# Tuning a minibinder against a receptor-like protein kinase

The starting design is a 94-residue minibinder of helices and strands that has no well-defined position on its target. That target is a receptor-like protein kinase from the NPAAA clade, possibly just one domain of it. All structures and binding changes described here are a computational model's predictions, not experimental observations.

Target sequence: MELRFIFSLSFLLLSSTSFITESKCNKGCNLALASYTLTNNDVNLTYISNIMKSNVLRKPQDIIITNNKSKSKRVNVPFPCDCINGEFLAHTFVYQFQPGETYTSVAEDDFSNLTTDVWLQNFNIYRPTNIPDFGMINVSVNCSCGNRKVSKDYGLFITYPLRSEDTLESIAKDTKIEADLLQRYNPGVNFSQGSGLVFIPGKVLIVGYLDS

Starting binder: LKITKEVIEQIKKVAEESIPEFEKIDPDFKIVDISVEKYSENSAIVTLTADTGKKKRVLITFPGDAEELDPNELQALLLHKYEKVVKAQKKAAQ

A model of the two together, with the target as the first chain:
């Protein structure tokens, strides 16, 4: 890990001195959405608002209820989309372990696969086999601010964890976004792979999400 | 939200009122005592003690800009955190 961090830092510095290139990101956007799968009733909205609290999610009522017919009910959780170290778009939440929890259980259960145990391990110092009770960790959730080369019509994006029942067609139907457009926003991604993230438009660019 | 004496008392009250719900989550853990203590500026530990003397500890954390506690939201948070602890302990026992 340490040696790989050193090489990665050296590579980034060389890239900065060798070329005038666009950074991977320059700044975030004020708002993104996270697709969170409910496993229970309304109790989960209070919990979600606690662990994903931000300046755009202050109370459970700020969570956006979706009306879809998929097997798993999803809600959209607003969160800020930041450019982390000029490298990637995400927001970093703080989470404290309950006794007996693991990186895997936090990633899969608490954060609804919006992150991974590998990501949590990479951003935190605790070894997976020696996590202290109430240990505090950073949880990074990726986001997208769009891609004007794909379309100029969309500026609000959903971080969408794929599940085994998802297909490009089912997501296109549920979101009312053309399947070709979804794929163009997510080049090379197999929407039927059952895991990992895609980024899909939340809605047309309207009021309050674009800027002043 | 800062963890004041008033906040601790409110957490304890809600937790005590929630004993029937805690016992639905883990029927073998019959709660006879609840204590609440400050853990950090914005977090508290709730300790539930069973009639067997066994204890379970749950951490609740309040983001710093929260201004007051809604008892129903606090109960929902406590129950969810307790369920996570119970689930984790049952996994470890297998």
């Amino acid at each position: 890990m340490e040696l790989r961090f050193i090489f990665s830092l050296s590579f980034l510095l060389l890239s900065s001195t060798s070329f005038i290139t666009e950074s991977k990101c320059n700044k975030g956007c004020n708002l993104a959405l996270a697709s969170y799968t409910l496993t229970n009733n309304d109790v989960n909205l209070t919990y979600i608002s606690n662990i994903m609290k931000s300046n755009v999610l202050r109370k459970p009522q700020d969570i956006i209820i979706t009306n879809n017919k998929s097997k798993s009910k999803r809600v959209n959780v607003p969160f800020p989309c930041d450019c982390i170290n000029g490298e990637f778009l995400a927001h970093t939440f703080v989470y404290q372990f309950q006794p007996g929890e693991t990186y895997t259980s936090v990633a899969e259960d608490d954060f609804s696969n919006l992150t991974t145990d590998v990501w949590l391990q990479n951003f935190n110092i605790y070894r997976p086999t020696n996590i202290p009770d109430f240990g505090m960790i950073n949880v990074s959730v990726n986001c997208s601010c769009g891609n004007r080369k794909v379309s100029k019509d969309y500026g609000l994006f959903i971080t969408y964890p794929l599940r085994s029942e998802d297909t490009l067609e089912s997501i296109a139907k549920d979101t009312k976004i053309e399947a070709d457009l979804l794929q163009r926003y997510n080049p090379g991604v197999n929407f039927s792979q059952g895991s990992g993230l895609v980024f899909i438009p939340g809605k047309v660019l309207i009021v309050g999400y674009l800027d002043s | 939200l800062k963890i004041t004496k008033e906040v601790i008392e409110q957490i304890k009250k809600v937790a005590e009122e929630s004993i029937p719900e805690f016992e639905k989550i883990d029927p073998d853990f019959k709660i006879v005592d609840i204590s609440v203590e400050k853990y950090s500026e914005n977090s508290a530990i709730v300790t539930l003690t069973a009639d067997t003397g066994k204890k379970k500890r749950v951490l609740i954390t309040f983001p710093g800009d929260a201004e007051e506690l809604d008892p129903n939201e606090l109960q929902a948070l406590l129950l969810h955190k307790y369920e996570k602890v119970v689930k984790a302990q049952k996994k470890a026992a297998q």

Every mutation is in the binder. Each mutant is built on and compared with the current lead, the best design so far.

## 1. Arg57Leu/Glu73Ser

Should I prioritize Arg57Leu/Glu73Ser when choosing which binders to make?

Prediction: No, binding is expected to fall. Two charged side chains are replaced, one in strand 3 and one in helix 2. Neither design docks convincingly, so contacts cannot explain the difference. The starting design remains the current lead.

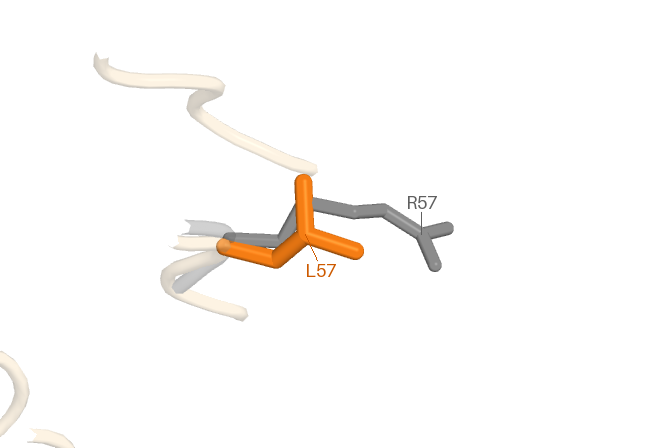
Arg57Leu with the old binder laid onto the new pose, old side chain gray and new orange; target residues, blue in other close-ups, are too distant to draw. The close-ups each come from a single predicted structure, whose polar contacts are dashed; only those that persist from model to model count as bonds in the text.

## 2. Lys81Val

What is the expected affinity change for the Lys81Val mutant?

Prediction: An increase. The binder now takes a definite position, with Val81 of helix 2 resting against the target's Tyr47 and Gln98. A compact, uncharged side chain probably fits this spot better than a long, charged lysine. This mutant becomes the current lead.

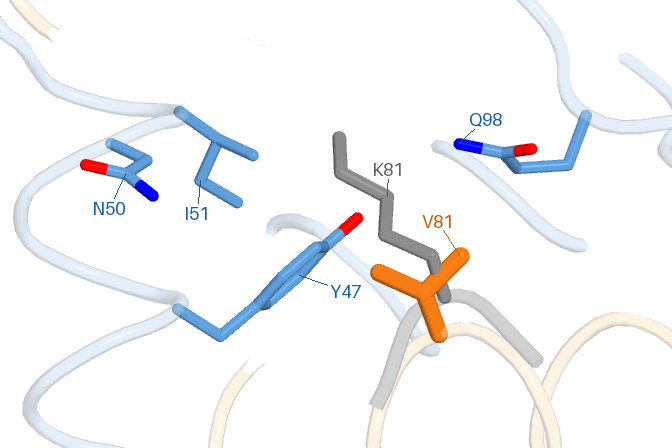
Lys81Val with target Tyr47, Asn50, Ile51 and Gln98.

## 3. Glu83Lys

What's the binding outcome of Glu83Lys?

Prediction: An improvement. Neither residue at this helix 2 position keeps a steady contact with the target, and the binder's His80 loses a hydrogen bond to target Asn44, so contacts do not explain the gain. The charge reversal may suit the acidic target surface nearby. Lys83 joins Val81 in the current lead.

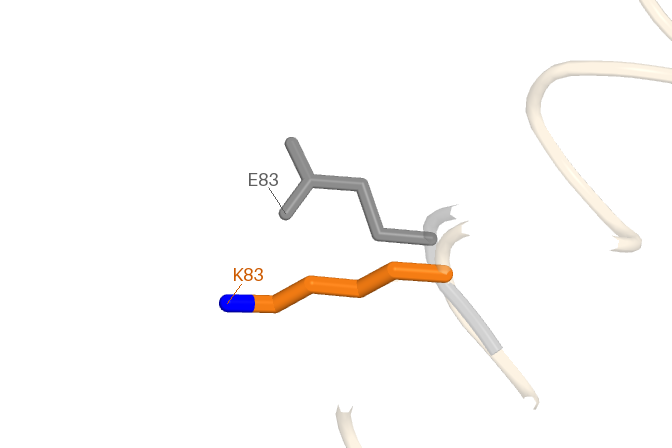
Glu83Lys, with no target residue near enough to draw.

## 4. Glu73Leu

Is Glu73Leu worth prioritizing?

Prediction: No, modelled binding falls. Glu73 in helix 2 lies against target Thr46, and leucine does the same. Since the contact survives, the cost may come from placing a purely hydrophobic group at a polar site. Glu73 stays.

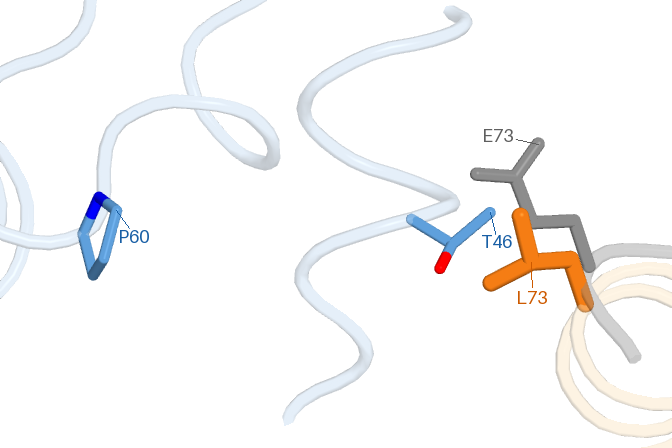
Glu73Leu with target Thr46 and Pro60.

## 5. Val58Met/Lys84Phe

What affinity change should I expect from Val58Met/Lys84Phe?

Prediction: A large decrease. In the current lead, Lys84 of helix 2 hydrogen-bonds to target Tyr47 and Tyr95 and forms salt bridges with target Glu101 and Asp110. Val58 in strand 3 only grazes target Gln98 and Phe134.

The mutant has no reliable placement and is dropped. Phenylalanine can replace none of lysine's polar bonds, making it the likelier cause, though Met58 is not tested alone.

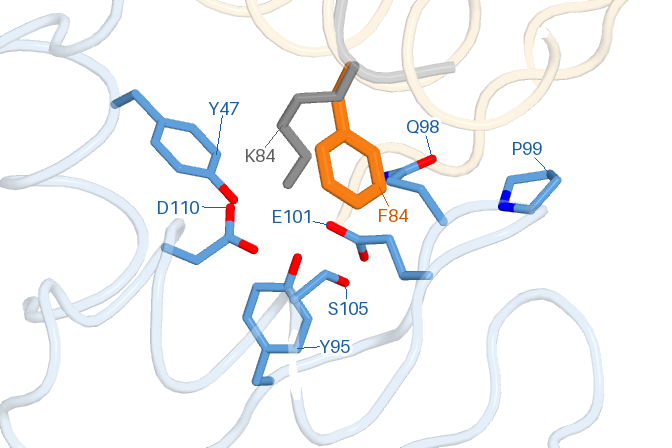
Lys84Phe laid onto the earlier pose, among target residues including Tyr47, Tyr95, Glu101 and Asp110.

## 6. Thr61Asn/Ala76Arg

How does binding fare with Thr61Asn/Ala76Arg?

Prediction: A reduction. Position 61 in strand 3 keeps its backbone hydrogen bond to target Asn50. In helix 2, Ala76 just brushes target Asn44, whereas Arg76 makes a backbone hydrogen bond with it. These contacts do not account for the loss, though asparagine generally suits a strand less well than threonine. Neither mutation is kept.

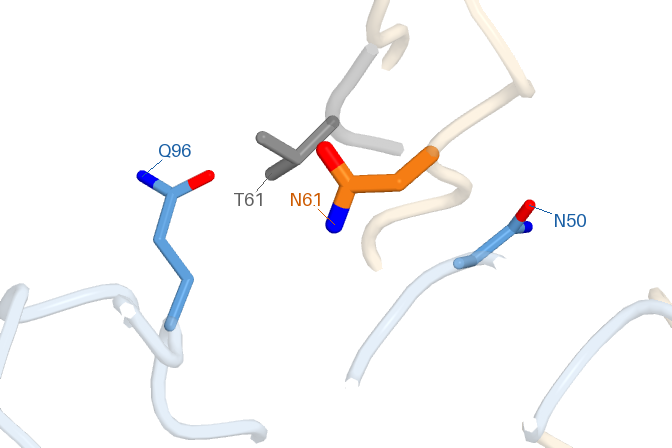
Thr61Asn with target Asn50 and Gln96.

## 7. His80Phe/Ala88Val

Should His80Phe/Ala88Val be high on my list?

Prediction: No, computed binding falls. Both helix 2 positions touch more of the target. Phe80 adds target Asp42 and Val43 to histidine's partners, Asn44 and Tyr47, while Val88 reaches target Glu101 as well as Gly100.

However, the binder's Lys84 loses its hydrogen bonds to target Tyr47 and Tyr95. Extra bulk on either side may disturb that lysine, costing more than the new packing returns. The current lead stands.

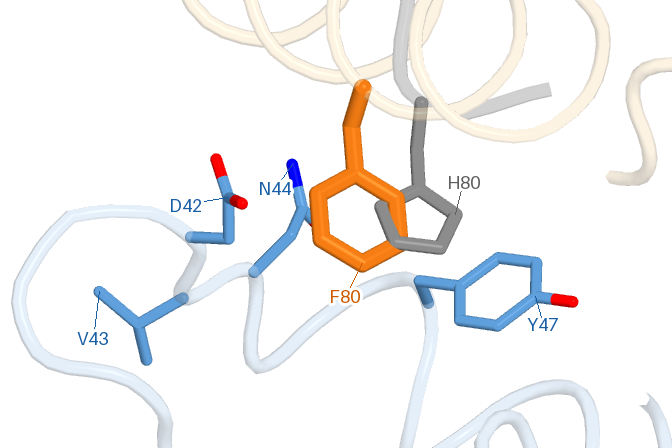
His80Phe with target Asp42, Val43, Asn44 and Tyr47.

## 8. Val58Pro/Val81Phe

What is the expected affinity change for Val58Pro/Val81Phe?

Prediction: A large decrease. Val58 lightly touches target Gln98 and Phe134, and Val81 sits against that same Gln98, but the mutant finds no settled position. Proline can disrupt a strand, and phenylalanine may be too large for position 81. Either could be responsible, and both are discarded.

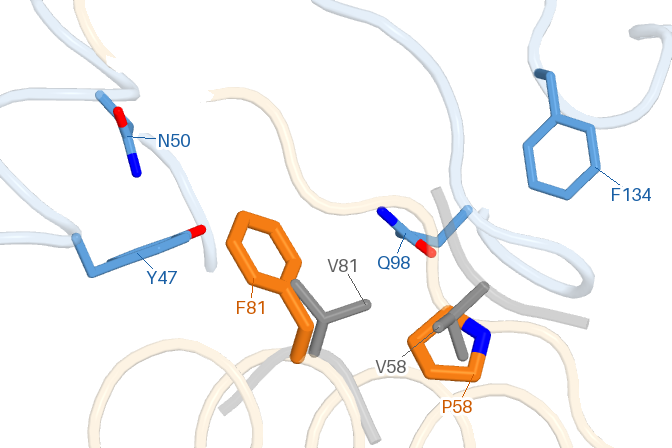
Val58Pro/Val81Phe with target Tyr47, Asn50, Gln98 and Phe134.

## 9. Pro63Arg

What's the binding outcome of Pro63Arg?

Prediction: A large reduction. Pro63 lies in a loop and nestles against target Asn50 and Lys53. With arginine there, the binder no longer docks convincingly. Proline's compact ring may both fit this surface and hold the loop in shape, which a long, flexible side chain would do poorly. Pro63 stays.

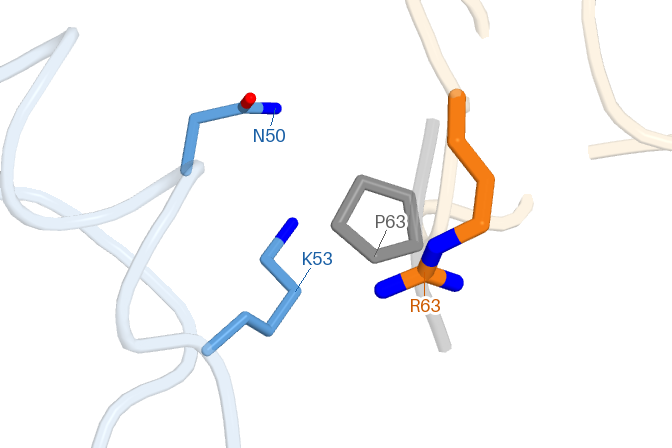
Pro63Arg laid onto the earlier pose, with target Asn50 and Lys53.

## 10. His80Arg

Does His80Arg deserve priority?

Prediction: No, expected binding falls sharply. His80 leans on target Asn44 and Tyr47, while the arginine mutant has no clear binding arrangement. Arginine is longer and puts a positive charge one helical turn from the binder's Lys84, so crowding or repulsion is plausible. His80 is retained.

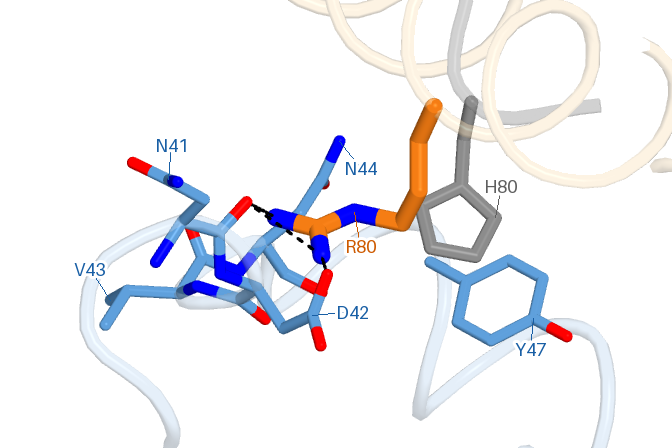
His80Arg with target Asn41, Asp42, Val43, Asn44 and Tyr47.

## 11. Leu59Arg/Leu77Ile

How is affinity expected to change with Leu59Arg/Leu77Ile?

Prediction: A large decrease. Leu59 in strand 3 lies against target Gln96 and Phe134 and makes a backbone hydrogen bond to target Gln98. Leu77 in helix 2 covers target Thr46, Tyr47 and Asn50.

The mutant cannot be placed with confidence and is set aside. Introducing a charge at 59 is the more drastic change, but isoleucine's different branching at 77 could also matter.

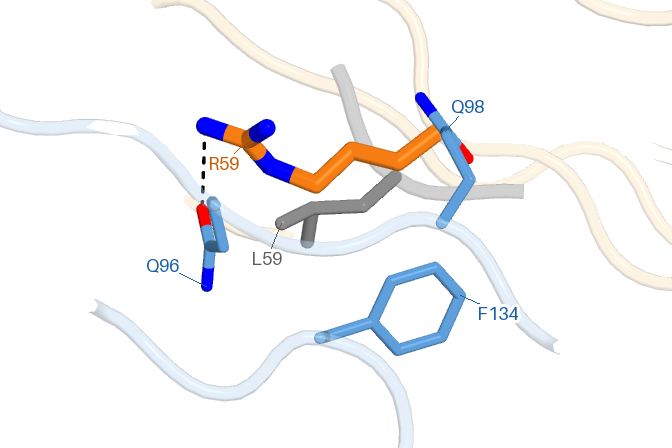
Leu59Arg with target Gln96, Gln98 and Phe134.

## 12. Pro63Leu

What does Pro63Leu do to binding?

Prediction: A large reduction. Proline's fit against target Asn50 and Lys53 gives way to an uncertain placement of the whole binder. Leucine is uncharged, so charge alone cannot explain this position's sensitivity, and the ring's shape or rigidity looks more important. The current lead is unchanged.

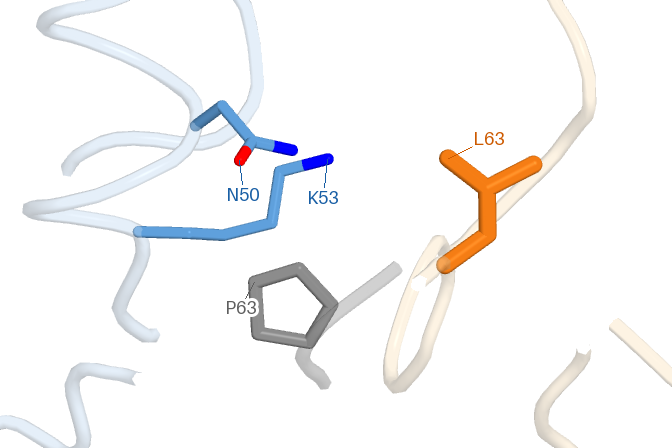
Pro63Leu laid onto the earlier pose, with target Asn50 and Lys53.

## 13. Pro63Glu

Should I prioritize Pro63Glu?

Prediction: No, modelled binding falls steeply. Glutamate could in principle pair with target Lys53, which proline touches along with Asn50, yet no dependable complex emerges. Positive, hydrophobic and negative replacements all fare badly, again suggesting a need for proline's geometry. The mutation is dropped.

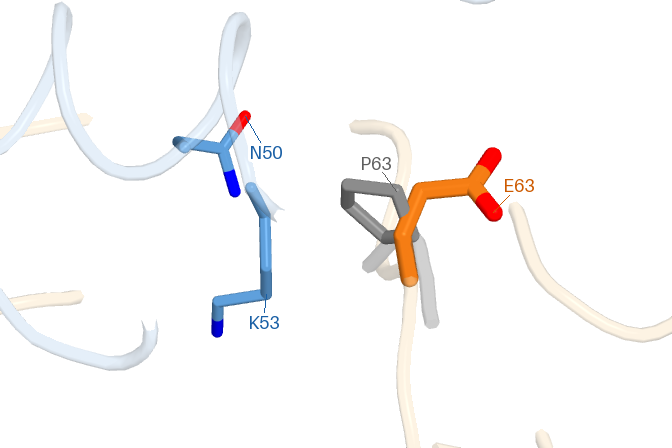
Pro63Glu laid onto the earlier pose, with target Asn50 and Lys53.

## 14. Thr61Ser/Pro63Leu

What is the expected affinity change for Thr61Ser/Pro63Leu?

Prediction: A large decrease. Thr61 and Pro63 both engage target Asn50, through a backbone hydrogen bond and packing respectively, and the mutant loses its defined position. Pro63Leu is already very damaging alone, so all we learn about serine is that it offers no rescue. Neither is carried forward.

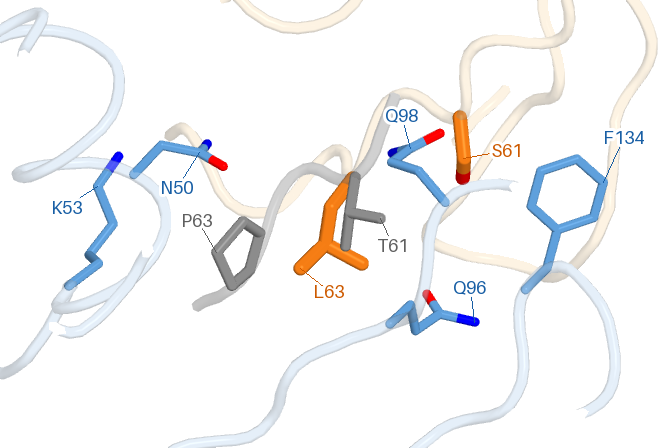
Thr61Ser/Pro63Leu laid onto the earlier pose, with target Asn50, Lys53, Gln96, Gln98 and Phe134.

## 15. Tyr39Asp/Val81Asn

What's the binding outcome of Tyr39Asp/Val81Asn?

Prediction: An improvement. In strand 1, Tyr39's packing against target Phe134 is traded for a hydrogen bond from Asp39 to target Gln96. Asn81 rests on target Gln98 as valine does, while the binder's His80 loses touch with target Asn44.

Small polar side chains may suit these two glutamines, although the gain cannot be assigned to either mutation alone. Both enter the current lead.

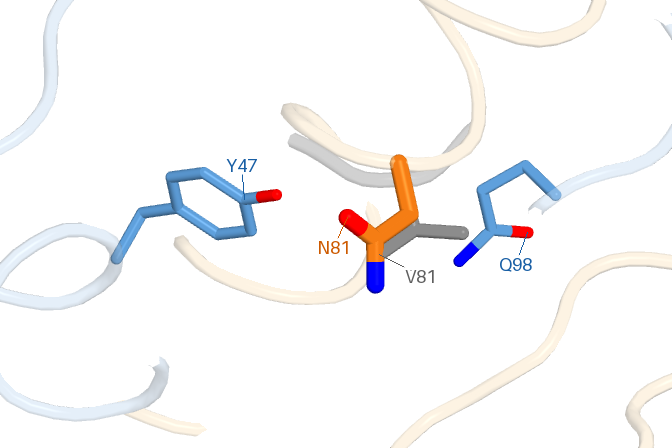
Val81Asn with target Tyr47 and Gln98.

## 16. Pro63Ala/Leu77Glu

Is Pro63Ala/Leu77Glu one to prioritize?

Prediction: No, computed binding falls sharply. In the current lead, Pro63 touches target Asn50, and Leu77 spans target Thr46, Tyr47 and Asn50. In the mutant the binder shifts, neither new residue holds a lasting contact, and its Glu73 leaves target Thr46. A looser loop, a charge at a packing site, or both may be responsible. The pair is rejected.

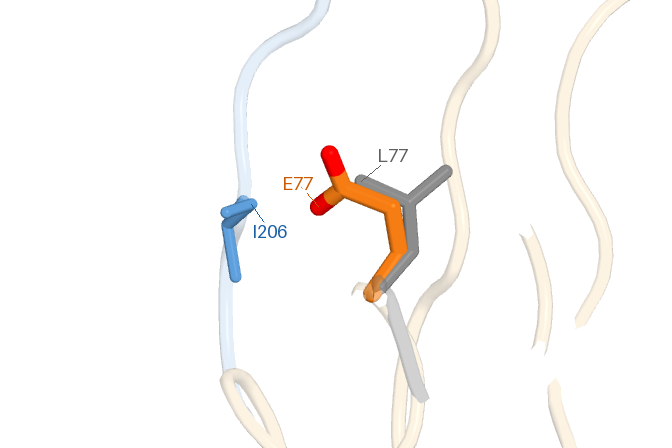
Leu77Glu with the old binder laid onto the new pose, showing target Ile206.

## What this target wants from a binder

The best design overall is mutant 15, which carries Tyr39Asp/Lys81Asn/Glu83Lys relative to the start. It is predicted to bind far better than the starting design, with a confidently modelled interface.

Final binder: LKITKEVIEQIKKVAEESIPEFEKIDPDFKIVDISVEKDSENSAIVTLTADTGKKKRVLITFPGDAEELDPNELQALLLHNYKKVVKAQKKAAQ

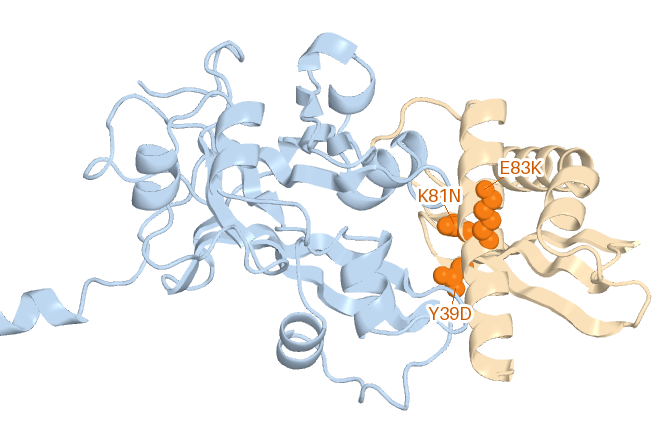
The final complex, with the target pale blue, the binder pale orange and the side chains that differ from the start as orange spheres.

The predictions favor an interface built mainly from the binder's helix 2 and strand 3. On the helix, they favor lysine at 84, bonding to target Tyr47, Tyr95, Glu101 and Asp110. Around it, Leu77 and His80 pack against target Tyr47, and small Ala88 meets target Gly100. Glu73 rests on target Thr46, and Lys87, never varied here, forms a salt bridge with target Asp109. Position 81 appears to want a compact, uncharged residue such as asparagine or valine beside target Gln98. Lysine is preferred to glutamate at 83 despite making no steady contact.

On the binder's strands, Ile45, Arg57 and hydrophobic Leu59 gather around target Phe134, and Asp39 hydrogen-bonds to target Gln96. Backbone hydrogen bonds link Leu59 and Thr61 to target Gln98 and Asn50 respectively. In the adjoining loop, proline is strongly favored at 63.

The predictions argue most directly against replacing the binder's Pro63, or placing arginine at 80 or leucine at 73. Paired mutations also suggest, less certainly, avoiding the loss of Lys84, charges at 59 or 77, proline in strand 3, and added bulk at 80, 81 or 88. Touching more of the target does not by itself improve predicted binding, so check what each new contact displaces.